Engineer: The target is an antibiotic biosynthesis monooxygenase from Dysgonomonas: MDSGKVESTVVLKCKADKIEQFKIAVSQLVHETVKEPGCEIFKIFQNKAQPDEFILWEIFKDEASLDLHMKSEYTQECFSLGLFEVVSATHHTEVI

The starting binder is a nanobody: DVQLVESGGGLVQPGGSLRLSCAASGFTFSDYVMSWFRQAPGKEREFIGAISGSGSKTYYADSEKGRFTISRDNSKNTLYLQMNSLRPEDTAVYYCAAPPGYYSDGNPNVLYWGQGTLVTVSS

This is the structural model for those sequences.
Amino acid sequence: MDSGKVESTVVLKCKADKIEQFKIAVSQLVHETVKEPGCEIFKIFQNKAQPDEFILWEIFKDEASLDLHMKSEYTQECFSLGLFEVVSATHHTEVI
Amino acid sequence: DVQLVESGGGLVQPGGSLRLSCAASGFTFSDYVMSWFRQAPGKEREFIGAISGSGSKTYYADSEKGRFTISRDNSKNTLYLQMNSLRPEDTAVYYCAAPPGYYSDGNPNVLYWGQGTLVTVSS
Repeated sequence: MDSGKVESTVVLKCKADKIEQFKIAVSQLVHETVKEPGCEIFKIFQNKAQPDEFILWEIFKDEASLDLHMKSEYTQECFSLGLFEVVSATHHTEVI
Repeated sequence: DVQLVESGGGLVQPGGSLRLSCAASGFTFSDYVMSWFRQAPGKEREFIGAISGSGSKTYYADSEKGRFTISRDNSKNTLYLQMNSLRPEDTAVYYCAAPPGYYSDGNPNVLYWGQGTLVTVSS
């Protein structure tokens, strides 16, 4: 059964000369996002072998919660800086 | 559908001024941060600044501090860039950008972009 949650793994590609600026921006984004009542998981990882590649793992309790996150000023600020592109986004459900 | 159309570019002498406009449609303009970028020949697209949905908060790249002013008119769904004291190195295509909407399968874009408007600063 679909849990109603929105679960995604997102691969992000950052410009090589913008990696430190990207890390600062996403640190603030994570700091604010984890406070959202509808956010269950929001974590970003750097690929050790490809330092300009990042993986975001996110779970929101429903689509309305994700929509509020996407409309928040801190999310919009992070995206508006043009530091990265989305390489892929996979919507998934937990197997167990 | 999100649409962004820049206008107001052209040829201007060094020391001159231009005001660029970005007409927006397809979304509730006043809810979203809007930003300006530029791309000079042979260079990567460069962030200029951004403005909050209400217009109460602005952010500028350090390199453009003091000469450029971002504003918006939410009643006209229009974003503005006032550029003063223009220099030849400001020659570029200027783009406005809007943040992405809700992610869906197969939507890889982070920002929505306009087609751009060319500003040439030359004597």

How does it sit?

Analyst: Every structure here is computed, and every effect rests on a prediction model's scoring of the interface, not on measurement. Numbering runs sequentially along each chain, without an antibody scheme.

The binder's Asp31, Tyr32 and Val33 in CDR1 and Pro99 in CDR3 gather around Gln76 on a target helix. In CDR2, Lys57 and Tyr59 engage target Glu77, while framework Phe37 and Phe47 lie against target Leu81. The rest of CDR3 reaches target Leu66, Phe79 and the strand residue Val86.

Engineer: What does Tyr103Val in CDR3 do?

Analyst: Predicted affinity is about unchanged, so the start remains the incumbent. Tyrosine rests on target Phe79 and Val86, whereas valine only grazes target Leu66. Binder Lys57 gains a salt bridge to target Glu73, which may offset the lost packing.

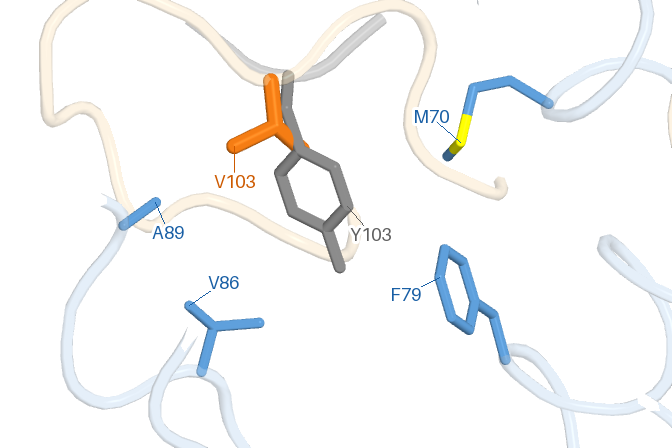
Tyr103Val, with the old side chain gray, the new one orange, and target Met70, Phe79, Val86 and Ala89 blue. Throughout, dashed lines are the polar contacts of just the one model drawn; the text goes by what most predictions agree on, which may be fewer bonds.

Engineer: And Pro99His, also in CDR3?

Analyst: Computed binding goes down sharply. Proline sits against target Gln76, but the histidine candidate has no reliable pose. A larger ring may not fit, or the loop may need proline's constrained backbone.

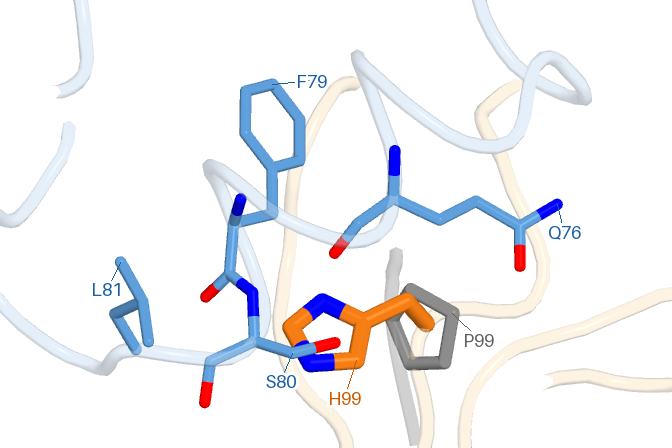
Pro99His laid onto the incumbent's pose, near target Gln76, Phe79 and Ser80.

Engineer: What about Val33Arg in CDR1?

Analyst: Predicted affinity falls steeply. Valine contacts target Gln76 through both packing and a backbone hydrogen bond. With arginine the binder cannot be placed confidently, so a poor fit for the long, charged chain is only an inference.

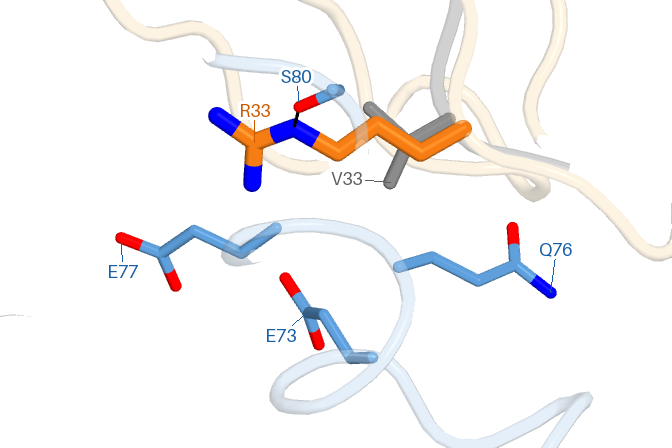
Val33Arg beside target Glu73, Gln76, Glu77 and Ser80.

Engineer: And Val33Thr?

Analyst: It is about level by the score and is not kept. Threonine, similar to valine in size, retains the backbone bond to target Gln76 and trades packing for another hydrogen bond. Binder Tyr32 also loses its contact with that glutamine, and the changes seem to cancel.

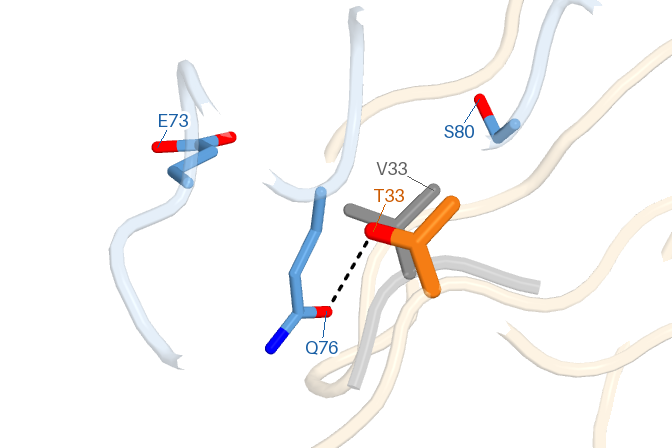
Val33Thr with target Glu73, Gln76 and Ser80.

Engineer: How does Pro99Gly fare?

Analyst: The modelled interaction gets much weaker. The ring that meets target Gln76 is gone, and no dependable pose emerges. Glycine cannot crowd anything, so the likelier costs are lost packing and a looser loop.

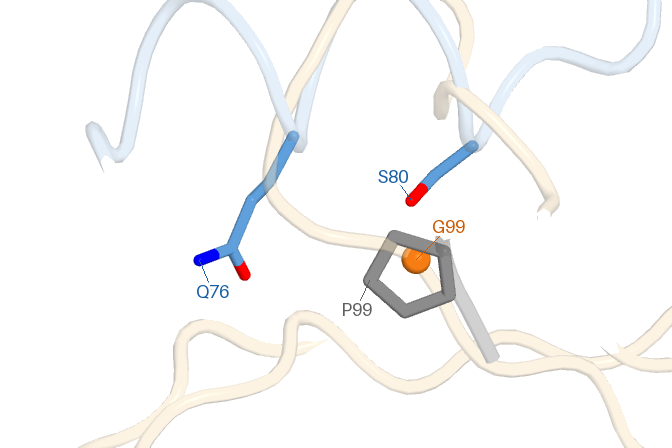
Pro99Gly overlaid on the incumbent's pose, with target Gln76 and Ser80.

Engineer: What about Pro99Arg together with Pro108Trp in CDR3?

Analyst: That candidate is far inferior by the score. In the incumbent, Pro99 touches target Gln76 and Pro108 makes a backbone hydrogen bond with target Val86. The new contacts are too uncertain to read, and neither edit can be blamed alone.

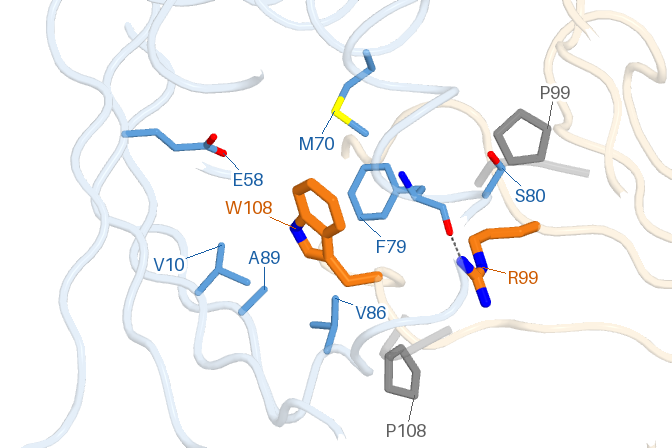
Pro99Arg and Pro108Trp, with target residues including Met70, Phe79 and Val86.

Engineer: And Leu111Ile in CDR3?

Analyst: It is expected to reduce affinity greatly. Leucine only brushes target Phe79 and Ser80, and isoleucine leaves the placement uncertain. Such light contacts do not explain the drop, though branching nearer the backbone might disturb the loop.

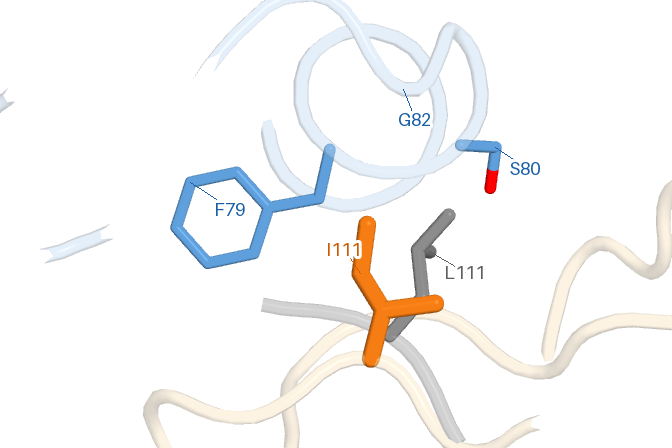
Leu111Ile laid onto the incumbent's pose, near target Phe79, Ser80 and Gly82.

Engineer: What happens with Ser35Asp in CDR1?

Analyst: Computed binding goes down a long way. Serine lightly touches target Ser80, while the aspartate candidate has no trustworthy pose. Burying a charge without a partner could be the cost.

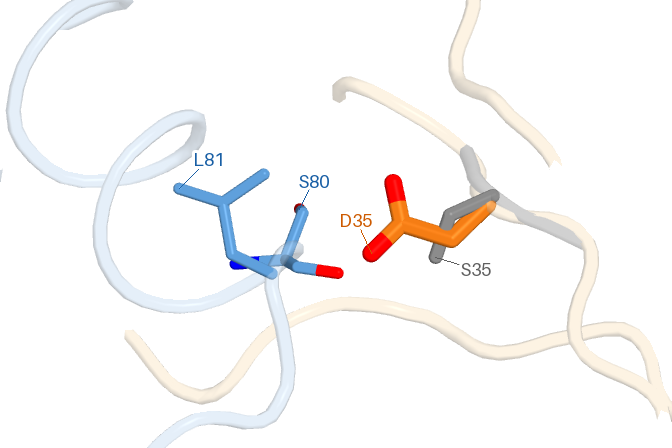
Ser35Asp overlaid on the incumbent's pose, beside target Ser80 and Leu81.

Engineer: And Val33Tyr?

Analyst: Predicted affinity rises sharply, and this becomes the incumbent. Valine reaches only target Gln76. Tyrosine keeps that backbone bond, lies along target Glu73, Gln76, Glu77 and Ser80, and hydrogen-bonds to Glu73. Its broad ring and polar tip seem well suited to spanning successive helix turns. Binder Lys57 also gains a salt bridge to target Glu73.

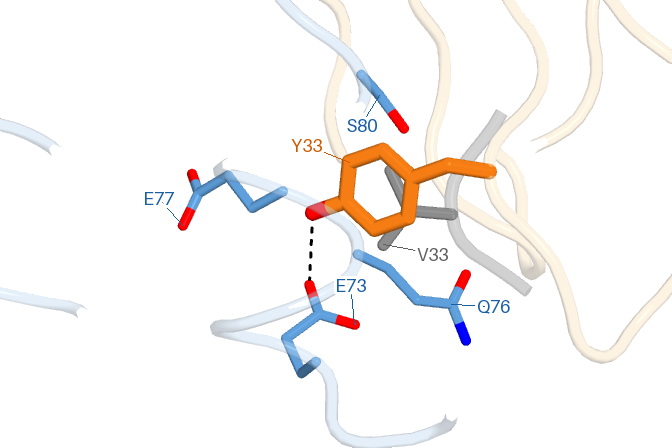
Val33Tyr with target Glu73, Gln76, Glu77 and Ser80.

Engineer: What about Asp31Ser in CDR1?

Analyst: Computed binding holds roughly steady, so the incumbent stays. Either residue bonds to target Gln76 through its backbone, which probably makes the side chain less important.

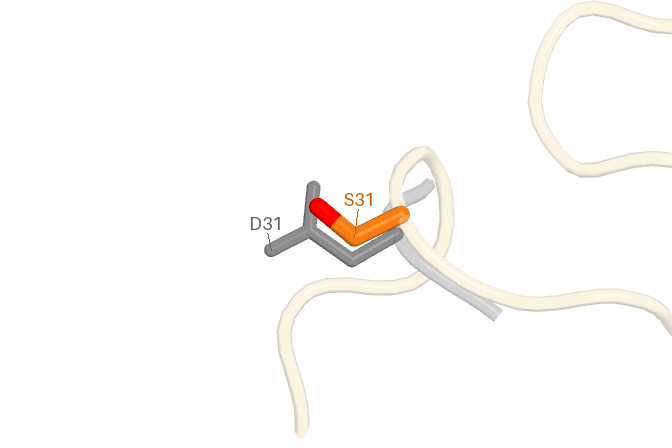
Asp31Ser, with no target residue close enough to be drawn.

Engineer: And Ser56Asp in CDR2 with Val110Ser in CDR3?

Analyst: The modelled interaction gets stronger, and both edits carry forward. Neither position holds a steady target contact just before or after the change, although Val110 does in the starting design. The contacts do not explain the gain, and neither edit can take sole credit.

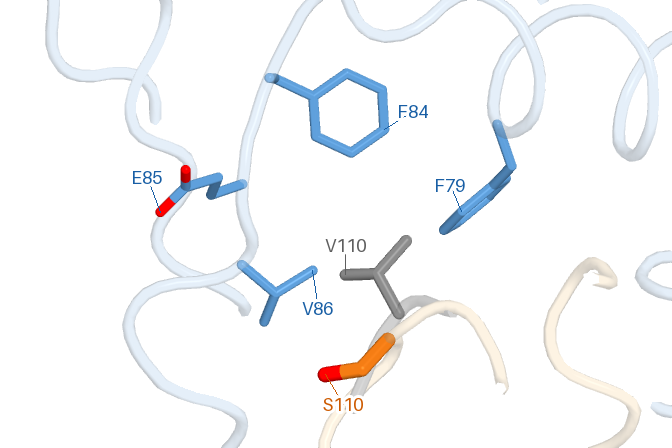
Val110Ser near target Phe79, Phe84, Glu85 and Val86.

Engineer: How about Asn109Thr in CDR3?

Analyst: Predicted affinity hardly moves, and the edit is dropped. Asparagine skims target Val10, Glu58, Phe79 and Val86, and threonine skims only the last two. Binder Tyr102 picks up contact with target Asp67, to no evident benefit.

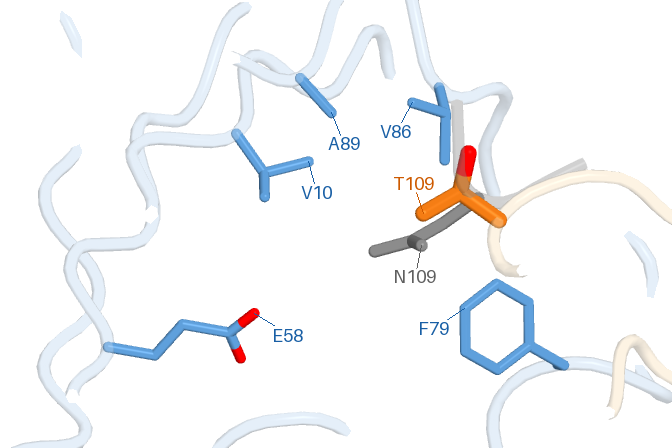
Asn109Thr among target Val10, Glu58, Phe79 and Val86.

Engineer: What do Tyr33Glu in CDR1 and Pro100Tyr in CDR3 do together?

Analyst: They are expected to reduce affinity substantially. Glutamate still lies on the helix and hydrogen-bonds to target Ser80, but it loses target Glu73 and brings negative charge close to target Glu77. Binder Pro100 rests on target Met70 and Phe79, whereas tyrosine there finds no steady contact. Binder Phe47 and Ala50 lose some packing too. Either edit, or both, could be responsible.

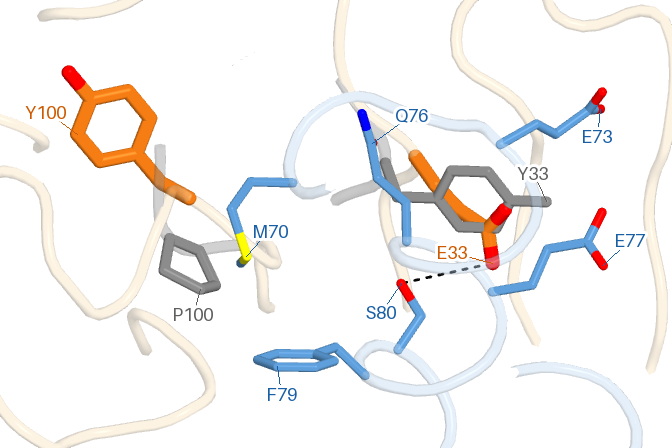
Tyr33Glu and Pro100Tyr, with target residues including Met70, Glu77, Phe79 and Ser80.

Engineer: And Tyr59Asn in CDR2?

Analyst: Computed binding goes down. Tyrosine hydrogen-bonds to target Glu77 and lies against both it and Leu81, which the shorter asparagine scarcely reaches. Binder Tyr33 also loses its hydrogen bond to target Glu73, and binder Phe47 and Ala50 lose contacts, so the ring may help seat its neighbours.

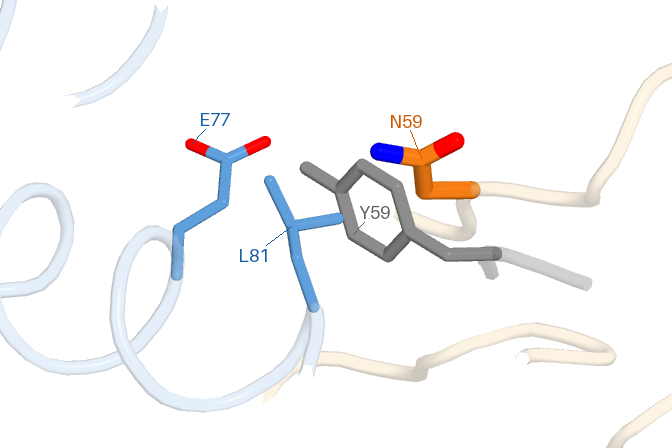
Tyr59Asn beside target Glu77 and Leu81.

Engineer: What does Tyr33Val do in this incumbent?

Analyst: The modelled interaction gets far weaker. Valine holds only target Gln76, giving up Glu73, Glu77 and Ser80. Binder Ser35 and Ala50 also lose their interactions with target Ser80. This single edit supports the idea that broad coverage of the helix matters.

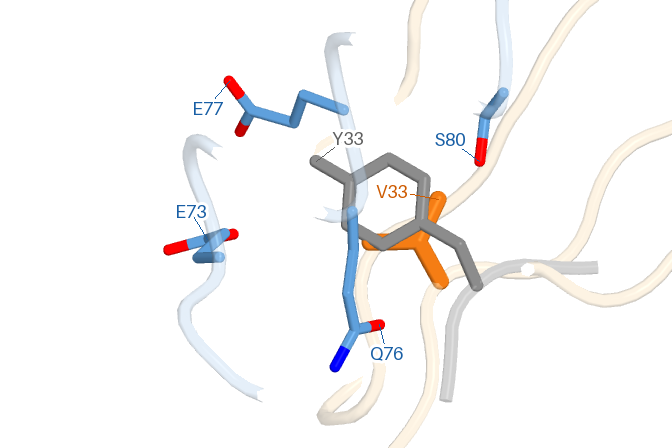
Tyr33Val with target Glu73, Gln76, Glu77 and Ser80.

Engineer: And Asn109Pro?

Analyst: It is expected to enhance affinity, and it joins the incumbent. Where asparagine makes glancing contacts, proline settles against target Met70, Phe79 and Val86. Its nonpolar ring plausibly suits that hydrophobic patch and may steady the loop, since binder Tyr103 gains hydrogen bonds to target Ser8 and Glu58. The gain comes even though binder Asp56 now sits near the like charge of target Glu73.

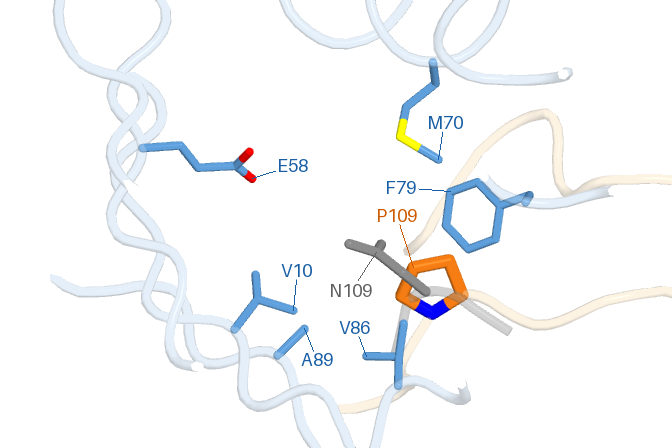
Asn109Pro among target residues including Met70, Phe79 and Val86.

Engineer: What about Pro99Thr?

Analyst: It is inferior by the score. Proline contacts only target Gln76, while threonine hydrogen-bonds to it and also reaches target Phe79 and Ser80. However, binder Tyr32 loses target Gln76, binder Tyr59 loses target Leu81, and binder Tyr103 loses its bond to target Ser8. The local gains seem to cost the wider fit.

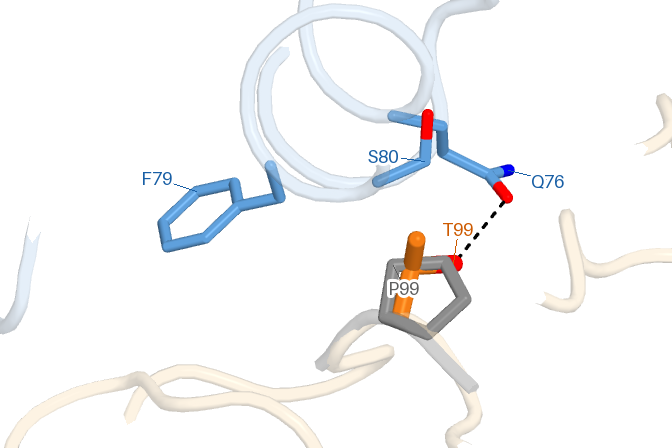
Pro99Thr beside target Gln76, Phe79 and Ser80.

Engineer: And Pro99Glu?

Analyst: Predicted affinity falls a long way. Proline's contact with target Gln76 gives way to an unresolved pose. Since small, polar, bulky and charged replacements all lose ground, proline's shape and backbone constraint are a likelier explanation than charge alone.

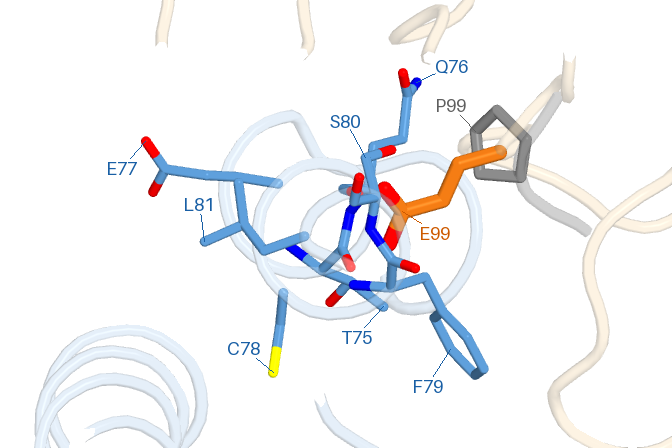
Pro99Glu laid onto the incumbent's pose, with target Thr75 through Leu81.

Engineer: Which design comes out best overall?

Analyst: The one carrying Val33Tyr, Ser56Asp, Asn109Pro and Val110Ser. It is far superior to the start by the score, and its predicted interface is confident: DVQLVESGGGLVQPGGSLRLSCAASGFTFSDYYMSWFRQAPGKEREFIGAISGSGDKTYYADSEKGRFTISRDNSKNTLYLQMNSLRPEDTAVYYCAAPPGYYSDGNPPSLYWGQGTLVTVSS

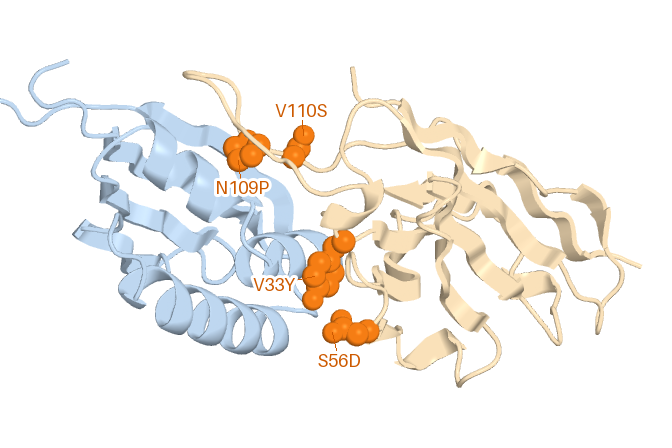
The whole final complex, with the target pale blue, the binder pale orange and the side chains that differ from the start as orange spheres.

Engineer: So what does this target want from a binder?

Analyst: The predictions favor broad coverage of the target helix from Glu73 to Leu81, using tyrosines at binder positions 33 and 59, whose rings pack while their hydroxyls can reach the glutamates. For the hydrophobic patch of target Met70, Phe79 and Val86, they favor proline at binder position 109, alongside the existing Pro100. They also favor keeping binder Pro99, Leu111 and the small, neutral Ser35.

Binder Asp56 and Ser110 are supported only as a pair. Position 31 tolerates serine, and position 103 tolerates valine in the starting design, though that may not hold once Tyr103 bonds to the target's strands.

On the binder, the predictions argue against arginine at 33, aspartate at 35, isoleucine at 111, shrinking the tyrosine at 33 or 59, and replacing Pro99, even with a residue that makes more contacts of its own.